# Mutations at the Interface of an Antibody Fv with an ArsR Family Regulator

## The two chains and the site

The target is an ArsR family transcriptional regulator from Halobacteriales, and the sequence shown may be one domain of it. Proteins of this family are typically DNA-binding repressors.

Target sequence: MVELDDVHEQILDLLHDGRATQAMMSDELNYSSQHIYTNMKVLLAADYVEKVHETSALYELKHDPRTSDSND

The binder is an antibody Fv, a VH paired with a VL.

Starting design: VH: QVQLQQSGPELVRPGVSVKISCKGSGYTSNFFYLHWVKQSHAKSLEWIGVFHLGNGKTNYNQKFKGRATMTVDKSSSTAYMELARLTSEDSAIYYCARVRILYSRGKYEYYWGQGTSVTVSS VL: DIVLTQSPASLAVSLGQRATISCRASESVKKRRYSYMNWFQQKPGQPPKLLISAASNLASGVPARFIGSGSGTDFSLNIHPVEEDDTAMYFCQQSLKYPWTFGGGTKLEIK

A model of the two together, with the target as the first chain:
């Protein structure tokens, strides 16, 4: 089971409202680009987020482990 | 502040359908979850379902599945809930509510419509 | 479905005293950091108004005399000191699982 830090939860909260780039996450959440990049790897590997397309810089919510709506 | 304007009161006979509208003003990107709630008999509250305004996904209370249909007209920023085959048990006030959840902080924000009264009489 | 049992169904409290409303869930509404129990106030002719989210988080613009507590299955809303404007219906509501469910309500009157 993946342990979620504050940055992971903030990214997931942001993606509930729609697609975002890592730059948008960095700006909106006030984290460095490297911090976002590192922590997005965790969310991508857990299959909680995904790219809109294989080559896109745009990400969207796939599954939120914090909610029953995502588990249904 | 975000405001939800619902359609006016409905007086209908049993067996027909009613379609309630819920129009948003001050529409924001961070309130994508639209819920519908029934309040019958003074104070009894029942959740009908939720519609995600961005991707159109729905979840219905099983009690209303097959009778309730939630839709959205994006061009007018108006959501609809249609309830079919009405009986006297469906006489109630129906609310729409837009909900934002910040799970990182355990914080919820609700913006409710004013309610739509439906009276089913023979 | 998670059944929420509120008590009492009604209470009358003297101005300035404490009102306590209880809500018990038929199964835990806790997941990870939070218990997903919310409290609403409803005055006649108005939609519900959020007071408390996630058991104890005070909603924006709500006075600090509203205090939510509890975890898992047992929750309470405390109002102290009670003021005239607090005459209303109060509902608990769980948001962990669909269908979202509500308690039966508690009518609070000020003597």
């Amino acid at each position: 089971m993946v342990e979620l830090d504050d940055v992971h939860e903030q990214i997931l909260d942001l993606l509930h409202d729609g697609r975002a780039t890592q730059a948008m996450m960095s700006d909106e959440l006030n984290y460095s680009s490297q911090h976002i990049y590192t922590n997005m790897k965790v969310l991508l590997a857990a299959d909680y987020v995904e790219k809109v397309h294989e080559t896109s810089a745009l990400y969207e919510l796939k599954h939120d482990p914090r909610t029953s709506d995502s588990n249904d | 502040q975000v405001q939800l304007q619902q359609s006016g009161p409905e007086l209908v006979r049993p067996g027909v359908s009613v379609k309630i509208s819920c129009k948003g003003s001050g529409y924001t990107s961070n309130f994508f979850y639209l819920h519908w709630v029934k309040q019958s008999h003074a104070k009894s509250l029942e959740w009908i379902g939720v519609f995600h305004l961005g991707n159109g996904k729905t979840n219905y209370n099983q009690k209303f599945k097959g009778r309730a249909t939630m839709t959205v007209d994006k061009s007018s920023s108006t959501a609809y809930m249609e309830l079919a085959r009405l009986t006297s048990e469906d006489s109630a006030i129906y609310y729409c509510a837009r909900v934002r959840i910040l799970y990182s902080r355990g914080k919820y924000e609700y913006y409710w419509g004013q309610g739509t009264s439906v009276t089913v009489s023979s | 479905d998670i059944v929420l049992t509120q008590s009492p169904a009604s209470l009358a409290v003297s101005l300035g005293q404490r009102a306590t409303i209880s809500c018990r869930a038929s199964e835990s509404v806790k997941k990870r950091r939070y218990s997903y129990m919310n409290w609403f106030q409803q005055k006649p002719g108005q939609p519900p108004k959020l007071l408390i989210s996630a058991a104890s988080n005070l909603a924006s613009g709500v006075p600090a005399r509203f205090i939510g507590s509890g975890s898992g299955t047992d929750f309470s809303l405390n109002i102290h000191p009670v003021e005239e404007d607090d005459t209303a219906m109060y509902f608990c509501q769980q948001s962990l699982k669909y269908p979202w469910t509500f308690g039966g309500g508690t009518k609070l009157e000020i003597k």

Every structure and every outcome in this chapter is a model's prediction; none has been measured. Binder residues carry the prefix H: or L:, and residues without a prefix belong to the target. Numbering runs sequentially along each chain, not by an antibody scheme.

The site combines a helical face rich in acid (D6, E9, D13, D17, with Q10 and H16) with the N-terminal residues and a loop from D64 to D72. In the starting model, CDR-H1 and CDR-H3 lie against the helices, L:R33 forms salt bridges with D6 and E9, and the light chain also reaches the loop. Each mutant is compared with the baseline, the best design so far, and replaces it only if it comes out ahead.

## CDR-H2 and CDR-H3

The mutation H:G54L places a larger, greasy side chain in CDR-H2. The mutant scores level with the baseline, which is kept. G54 has no steady target contact, whereas the leucine packs against L61. The added hydrophobic contact is modelled, but it brings no predicted gain.

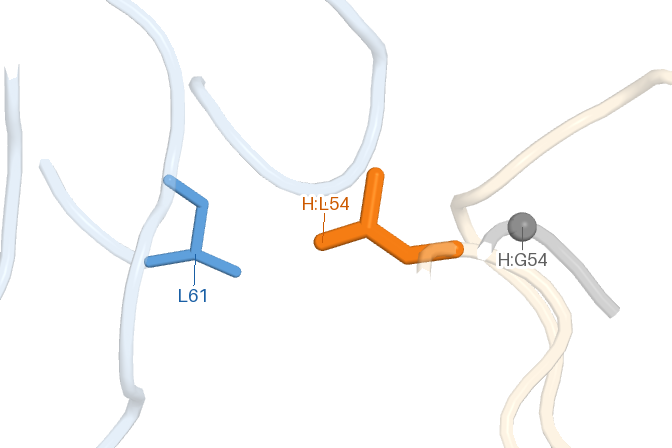
Close-up of H:G54L, the old binder laid onto the new pose, with the old side chain gray, the new one orange and the target's L61 blue. In every panel, a dashed line is a polar contact in that particular model; the text goes by what most predictions agree on, which may be fewer bonds.

The next mutant joins H:S104L in CDR-H3 to L:Y98T in CDR-L3. It is predicted to bind more weakly than the baseline. There, H:S104 packs against E9 and hydrogen-bonds to D13 through both backbone and side chain, while L:Y98 packs against D69. The mutant has no reliably modelled pose. Leucine cannot replace the side-chain hydrogen bond, a likely cost, but the pair cannot be separated.

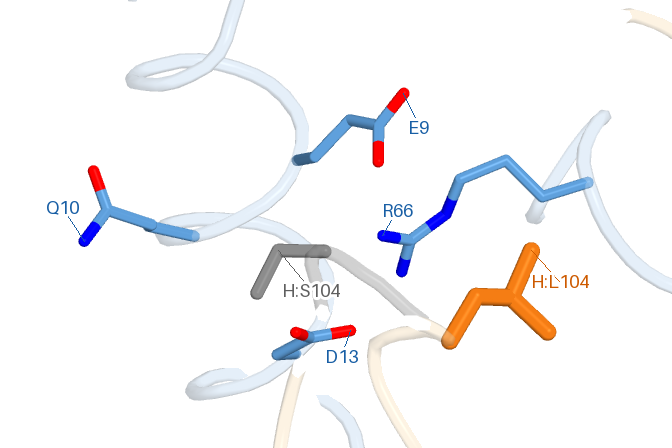
Close-up of H:S104L, the variant laid onto the earlier design's pose, with E9, Q10, D13 and R66 of the target.

H:Y103S, in CDR-H3, is combined with L:Y36F, in CDR-L1. The mutant comes out behind in the prediction. In the baseline, H:Y103 packs against H16, R66 and T67, and its backbone hydrogen-bonds to D13; L:Y36 has no steady target contact. Serine is too small to replace the tyrosine's packing, which probably matters here, although the partner mutation leaves some doubt.

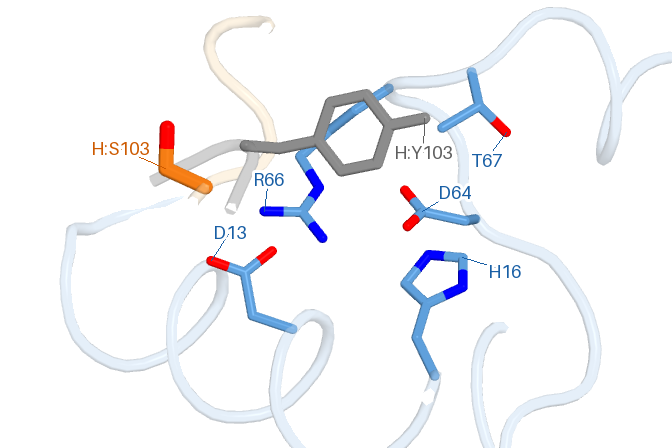
Close-up of H:Y103S, the variant laid onto the earlier design's pose, with D13, H16, D64, R66 and T67 of the target.

H:Y103E is paired with L:R33Y, in CDR-L1. This combination is predicted to be damaging. It removes the aromatic ring at H:103 and, at L:33, the positive charge that bridges D6 and E9. Either loss could weaken the predicted binding, and the mutant does not show which one dominates.

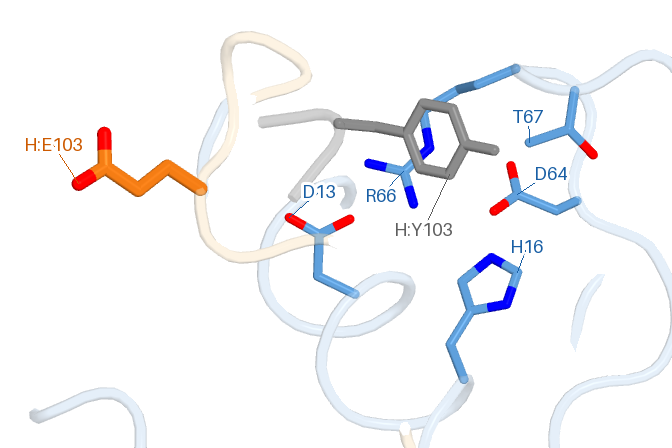
Close-up of H:Y103E, the variant laid onto the earlier design's pose, with D13, H16, D64, R66 and T67 of the target.

H:N59G, in CDR-H2, is made together with H:Y103N. The mutant scores below the baseline. H:N59 has no steady target contact to lose, so suspicion falls on H:Y103, but this mutant alone cannot settle the matter.

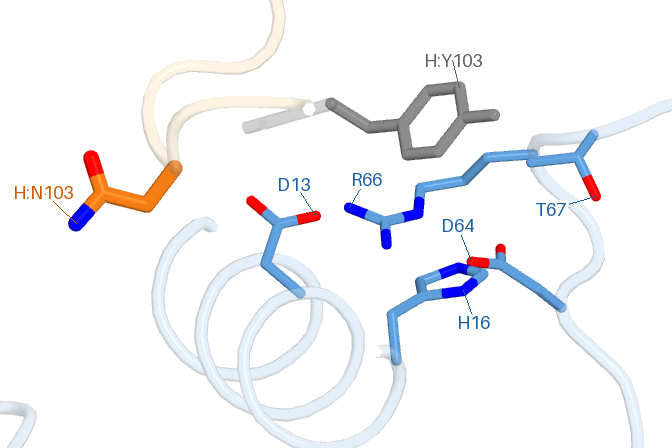
Close-up of H:Y103N, the variant laid onto the earlier design's pose, with D13, H16, D64, R66 and T67 of the target.

H:Y103N is then made alone. It too is expected to hurt, and the baseline stands. The asparagine is therefore unfavourable in the prediction without any help from H:N59G. It is polar but smaller than tyrosine and has no ring, so lost packing on H16, R66 and T67 is a plausible cause.

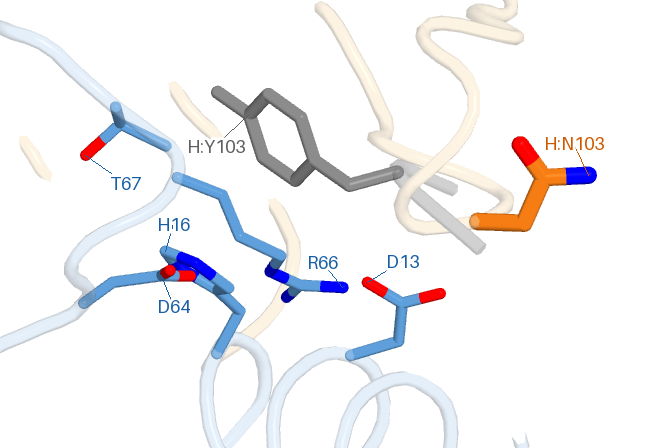
Close-up of H:Y103N as a single mutation, the variant laid onto the earlier design's pose, with D13, H16, D64, R66 and T67 of the target.

## CDR-L1, CDR-H2 and CDR-H3

L:R32G strips a long, charged side chain from CDR-L1. The change is predicted to be tolerated, with no real difference from the baseline, which is retained. The arginine's packing on L4 disappears. Meanwhile L:K31 gains packing and a hydrogen bond with N71, and the backbone hydrogen bond of L:L96 moves from S68 to N71. These new contacts may offset the loss.

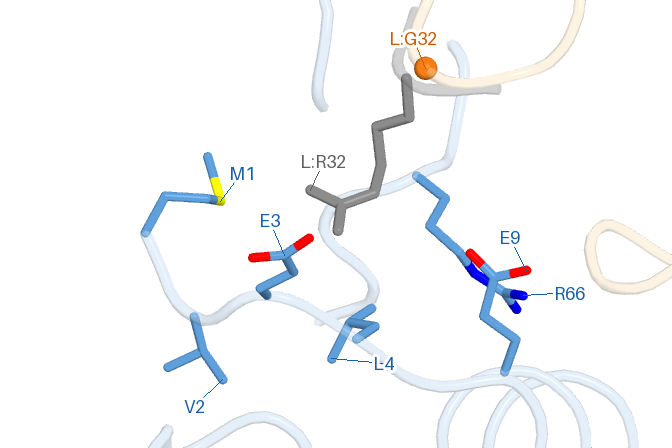
Close-up of L:R32G, with M1, V2, E3, L4, E9 and R66 of the target.

H:H52Y, in CDR-H2, and H:L102I, in CDR-H3, are introduced together. The mutant is predicted to bind more tightly, and both mutations enter the baseline. H:I102 keeps the packing on D13 that leucine had, while position H:52 trades a faint contact with H16 for an equally faint one with L61. Elsewhere, H:K57 gains a salt bridge with D69 and L:W100 packs against S68. The new pairing of opposite charges may contribute, but credit cannot be divided between the two mutations.

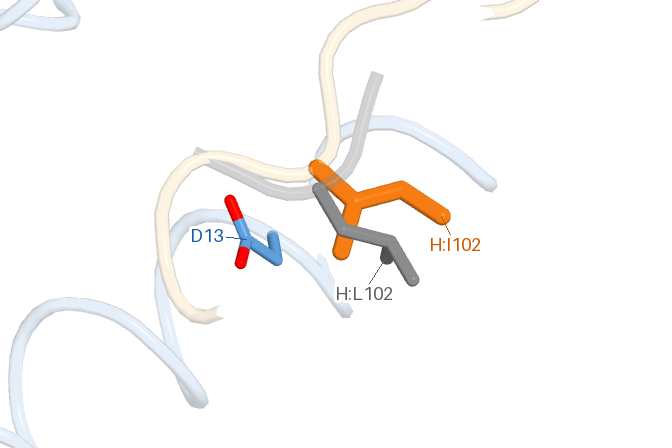
Close-up of H:L102I, with D13 of the target.

H:S104R is a single mutation in CDR-H3. It falls far behind the baseline. The serine packs against E9 and Q10 and hydrogen-bonds to D13 through backbone and side chain; the arginine has no dependable pose. A positive charge might seem suited to E9 and D13, so the side chain's much greater size is the likelier problem.

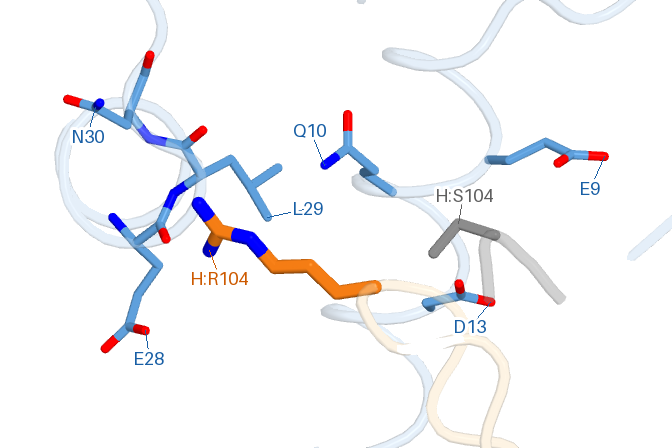
Close-up of H:S104R, the variant laid onto the earlier design's pose, with E9, Q10, D13, E28, L29 and N30 of the target.

## CDR-L3 and CDR-L1

L:S95Y puts a large aromatic side chain into CDR-L3. The mutant is predicted to bind more weakly. In the baseline, the backbone of L:S95 hydrogen-bonds to S68. Tyrosine still has a backbone, so the bulk of its side chain may be what disturbs this contact, though the uncertain pose cannot confirm it.

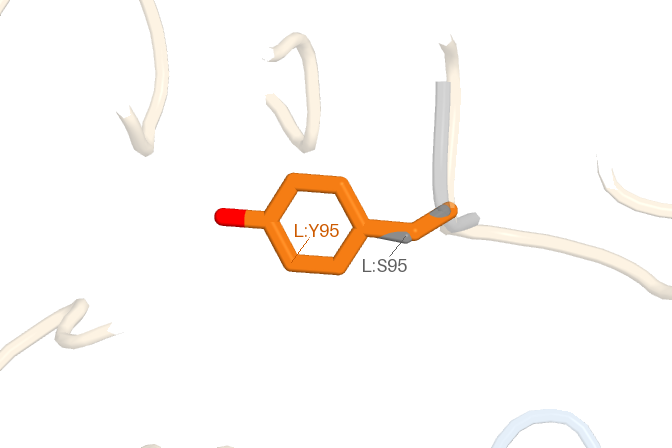
Close-up of L:S95Y; no target residue is close enough to be drawn.

H:L34M, in CDR-H1, is combined with L:Y36R, in CDR-L1. The mutant comes out ahead in the prediction, and both mutations are carried forward. H:34 has no steady target contact before or after. L:R36, by contrast, hydrogen-bonds to the backbone of R66, where tyrosine made no steady contact. L:K31 also packs on R66 and hydrogen-bonds to the backbone of T67, and L:R32 packs on L4. The new polar contacts probably favour L:Y36R, but H:L34M was not tested apart from it.

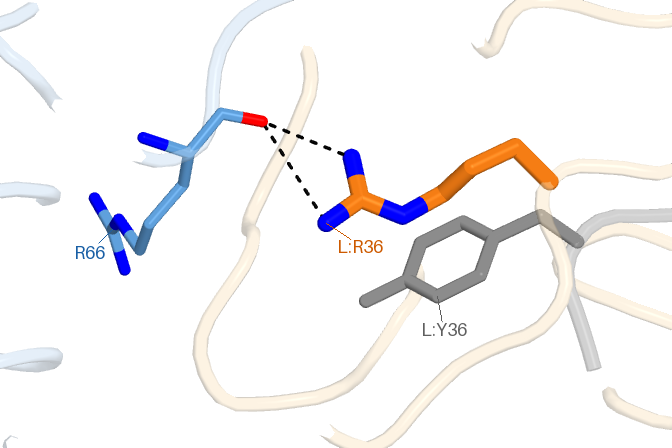
Close-up of L:Y36R, with R66 of the target.

## Paired loops across both chains

H:Y52D, in CDR-H2, is joined to L:K97G, in CDR-L3. The pair is predicted to be severely damaging. Both original side chains make only slight contact, H:Y52 with H16 and L:K97 with S68, so contacts alone do not explain so large a drop. Each mutation makes the binder less positive beside an acidic target, which may be part of the reason.

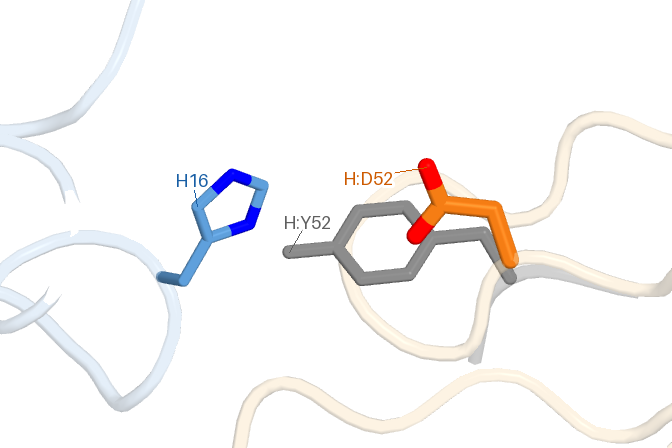
Close-up of H:Y52D, the variant laid onto the earlier design's pose, with H16 of the target.

H:S104Q is combined with L:R32S. This mutant scores far below the baseline, in which H:S104 keeps its contacts with E9, Q10 and D13. L:R32 now packs against M1, L4 and P65 and hydrogen-bonds to the backbone of V2. Glutamine is polar but larger than serine, and serine is too short to replace arginine's reach; both changes may cost something.

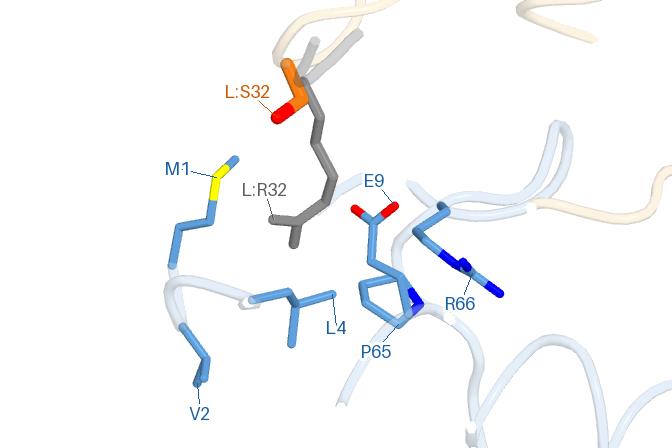
Close-up of L:R32S, the variant laid onto the earlier design's pose, with M1, V2, L4, E9, P65 and R66 of the target.

H:Y103S is paired with L:L96F, in CDR-L3. The outcome is a large predicted loss. The tyrosine packs on R66 and T67 and holds D13 through its backbone, whereas L:L96 only grazes T67 and S68. Loss of the tyrosine's packing is the more visible candidate, but the phenylalanine may also contribute.

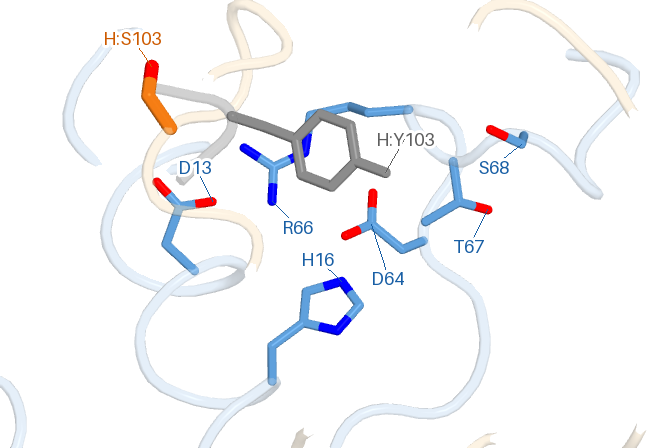
Close-up of H:Y103S, the variant laid onto the earlier design's pose, with D13, H16, D64, R66, T67 and S68 of the target.

H:Y103W keeps an aromatic ring at the same position. Even so, it is predicted to bind far more weakly than the baseline. Tryptophan is bulkier than tyrosine, so the space may be limited, but without a trustworthy pose the contacts do not establish this.

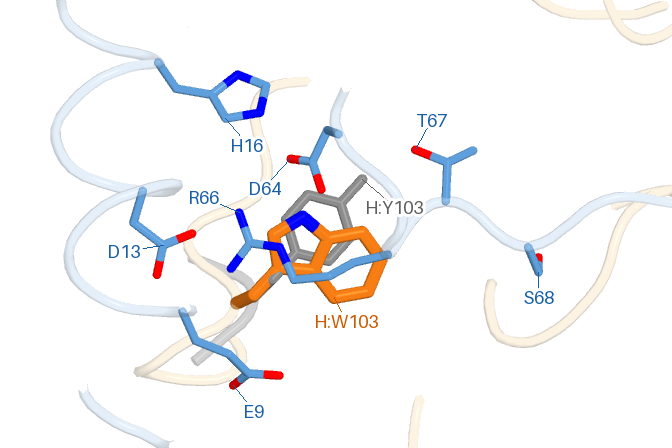
Close-up of H:Y103W, with E9, D13, H16, D64, R66, T67 and S68 of the target.

H:Y33R, in CDR-H1, is made with H:S104Y. The mutant is again expected to hurt badly. H:Y33 has only a light contact with H16, while H:S104 has its fuller set with E9, Q10 and D13. Tyrosine's size at H:104 is a likely difficulty, though the effect of H:Y33R remains unknown.

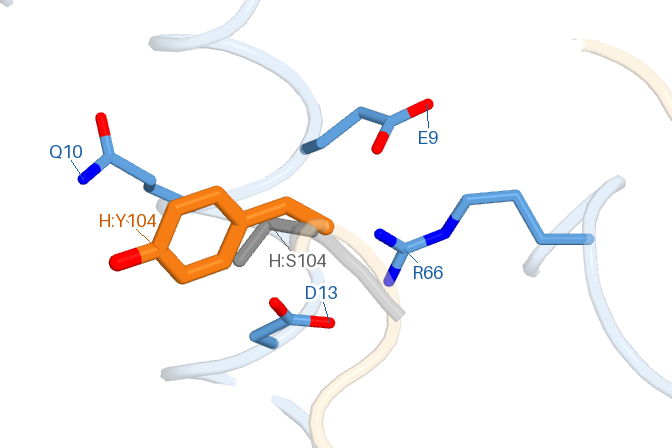
Close-up of H:S104Y, the variant laid onto the earlier design's pose, with E9, Q10, D13 and R66 of the target.

## CDR-L3 and CDR-H1

L:Y98M exchanges an aromatic side chain in CDR-L3 for a flexible one. The mutant scores below the baseline. Methionine still packs on S68 and D69, and H:Y33 even gains packing on H16, so the listed contacts do not account for the result. The loss of the ring and its hydroxyl is one possible reason.

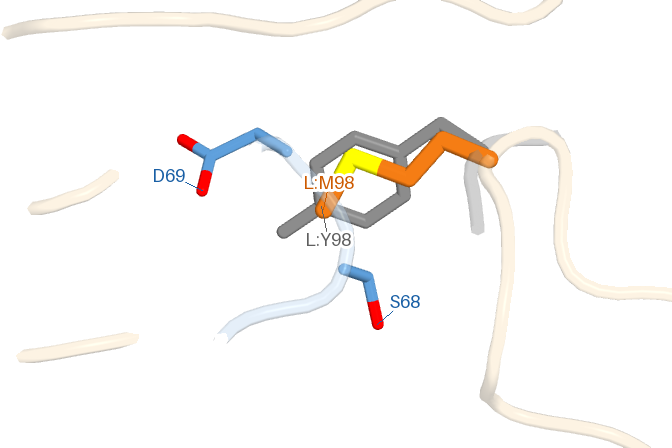
Close-up of L:Y98M, with S68 and D69 of the target.

H:F32H, in CDR-H1, replaces a greasy ring with a polar one. It is predicted to be advantageous and joins the baseline. The phenylalanine had no steady contact in this baseline; the histidine hydrogen-bonds to D17. H:Y52 also gains packing and a hydrogen bond with H16, while H:S104 loses its packing on Q10. A polar ring plausibly suits the acidic D17 better than a hydrophobic one.

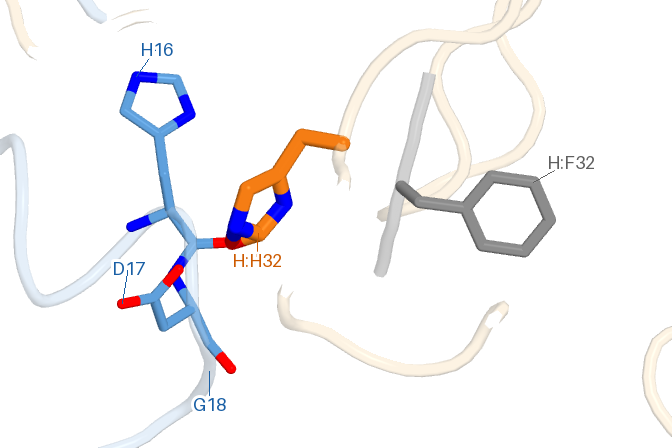
Close-up of H:F32H, with H16, D17 and G18 of the target.

The last baseline is the overall best and is predicted to be far better than the starting design. It carries H:F32H, H:L34M, H:H52Y, H:L102I and L:Y36R. Confidence in its modelled interface is moderate.

Final design: VH: QVQLQQSGPELVRPGVSVKISCKGSGYTSNFHYMHWVKQSHAKSLEWIGVFYLGNGKTNYNQKFKGRATMTVDKSSSTAYMELARLTSEDSAIYYCARVRIIYSRGKYEYYWGQGTSVTVSS VL: DIVLTQSPASLAVSLGQRATISCRASESVKKRRYSRMNWFQQKPGQPPKLLISAASNLASGVPARFIGSGSGTDFSLNIHPVEEDDTAMYFCQQSLKYPWTFGGGTKLEIK

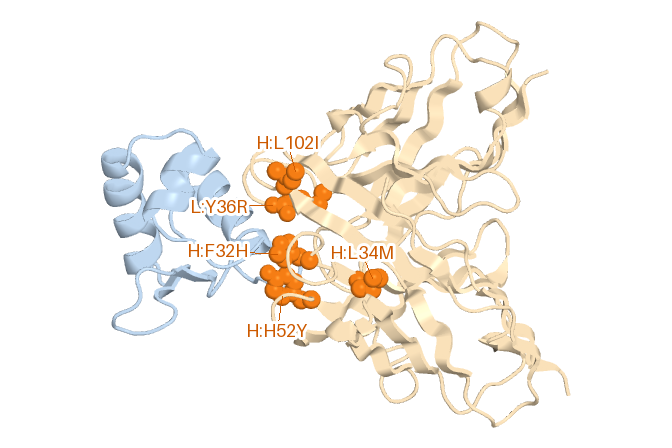
The whole final complex, with the target pale blue, the binder pale orange and the side chains that differ from the start shown as orange spheres.

## What this target wants from a binder

The predictions favour polar and positively charged side chains against the acidic helices. In the final model, H:H32 hydrogen-bonds to D17, H:R100 forms a salt bridge with D17, and L:R33 bridges D6 and E9. H:K57 does the same with D69 in the loop. Only the histidine is supported by a single mutation; L:R33 was changed only alongside H:Y103, and H:R100 and H:K57 were never varied.

CDR-H3 appears least forgiving. At H:103 the predictions favour tyrosine: asparagine and tryptophan each fail alone, and serine and glutamate fail in combinations. At H:104 they favour a small, polar serine: arginine fails alone, and leucine, glutamine and tyrosine fail in pairs. Larger side chains there are best avoided.

In the light chain, a small residue is favoured at L:95 and tyrosine at L:98. Arginine at L:36 looks useful beside the backbone of R66, though it arrived with H:L34M. The case for arginine at L:32 is less certain: glycine was tolerated in the starting design, and serine was tested only later, beside H:S104Q. At H:52, tyrosine is promising and aspartate is a risk, but both came with partners. Finally, added contact is not enough by itself, since H:G54L gained packing on L61 without a predicted benefit.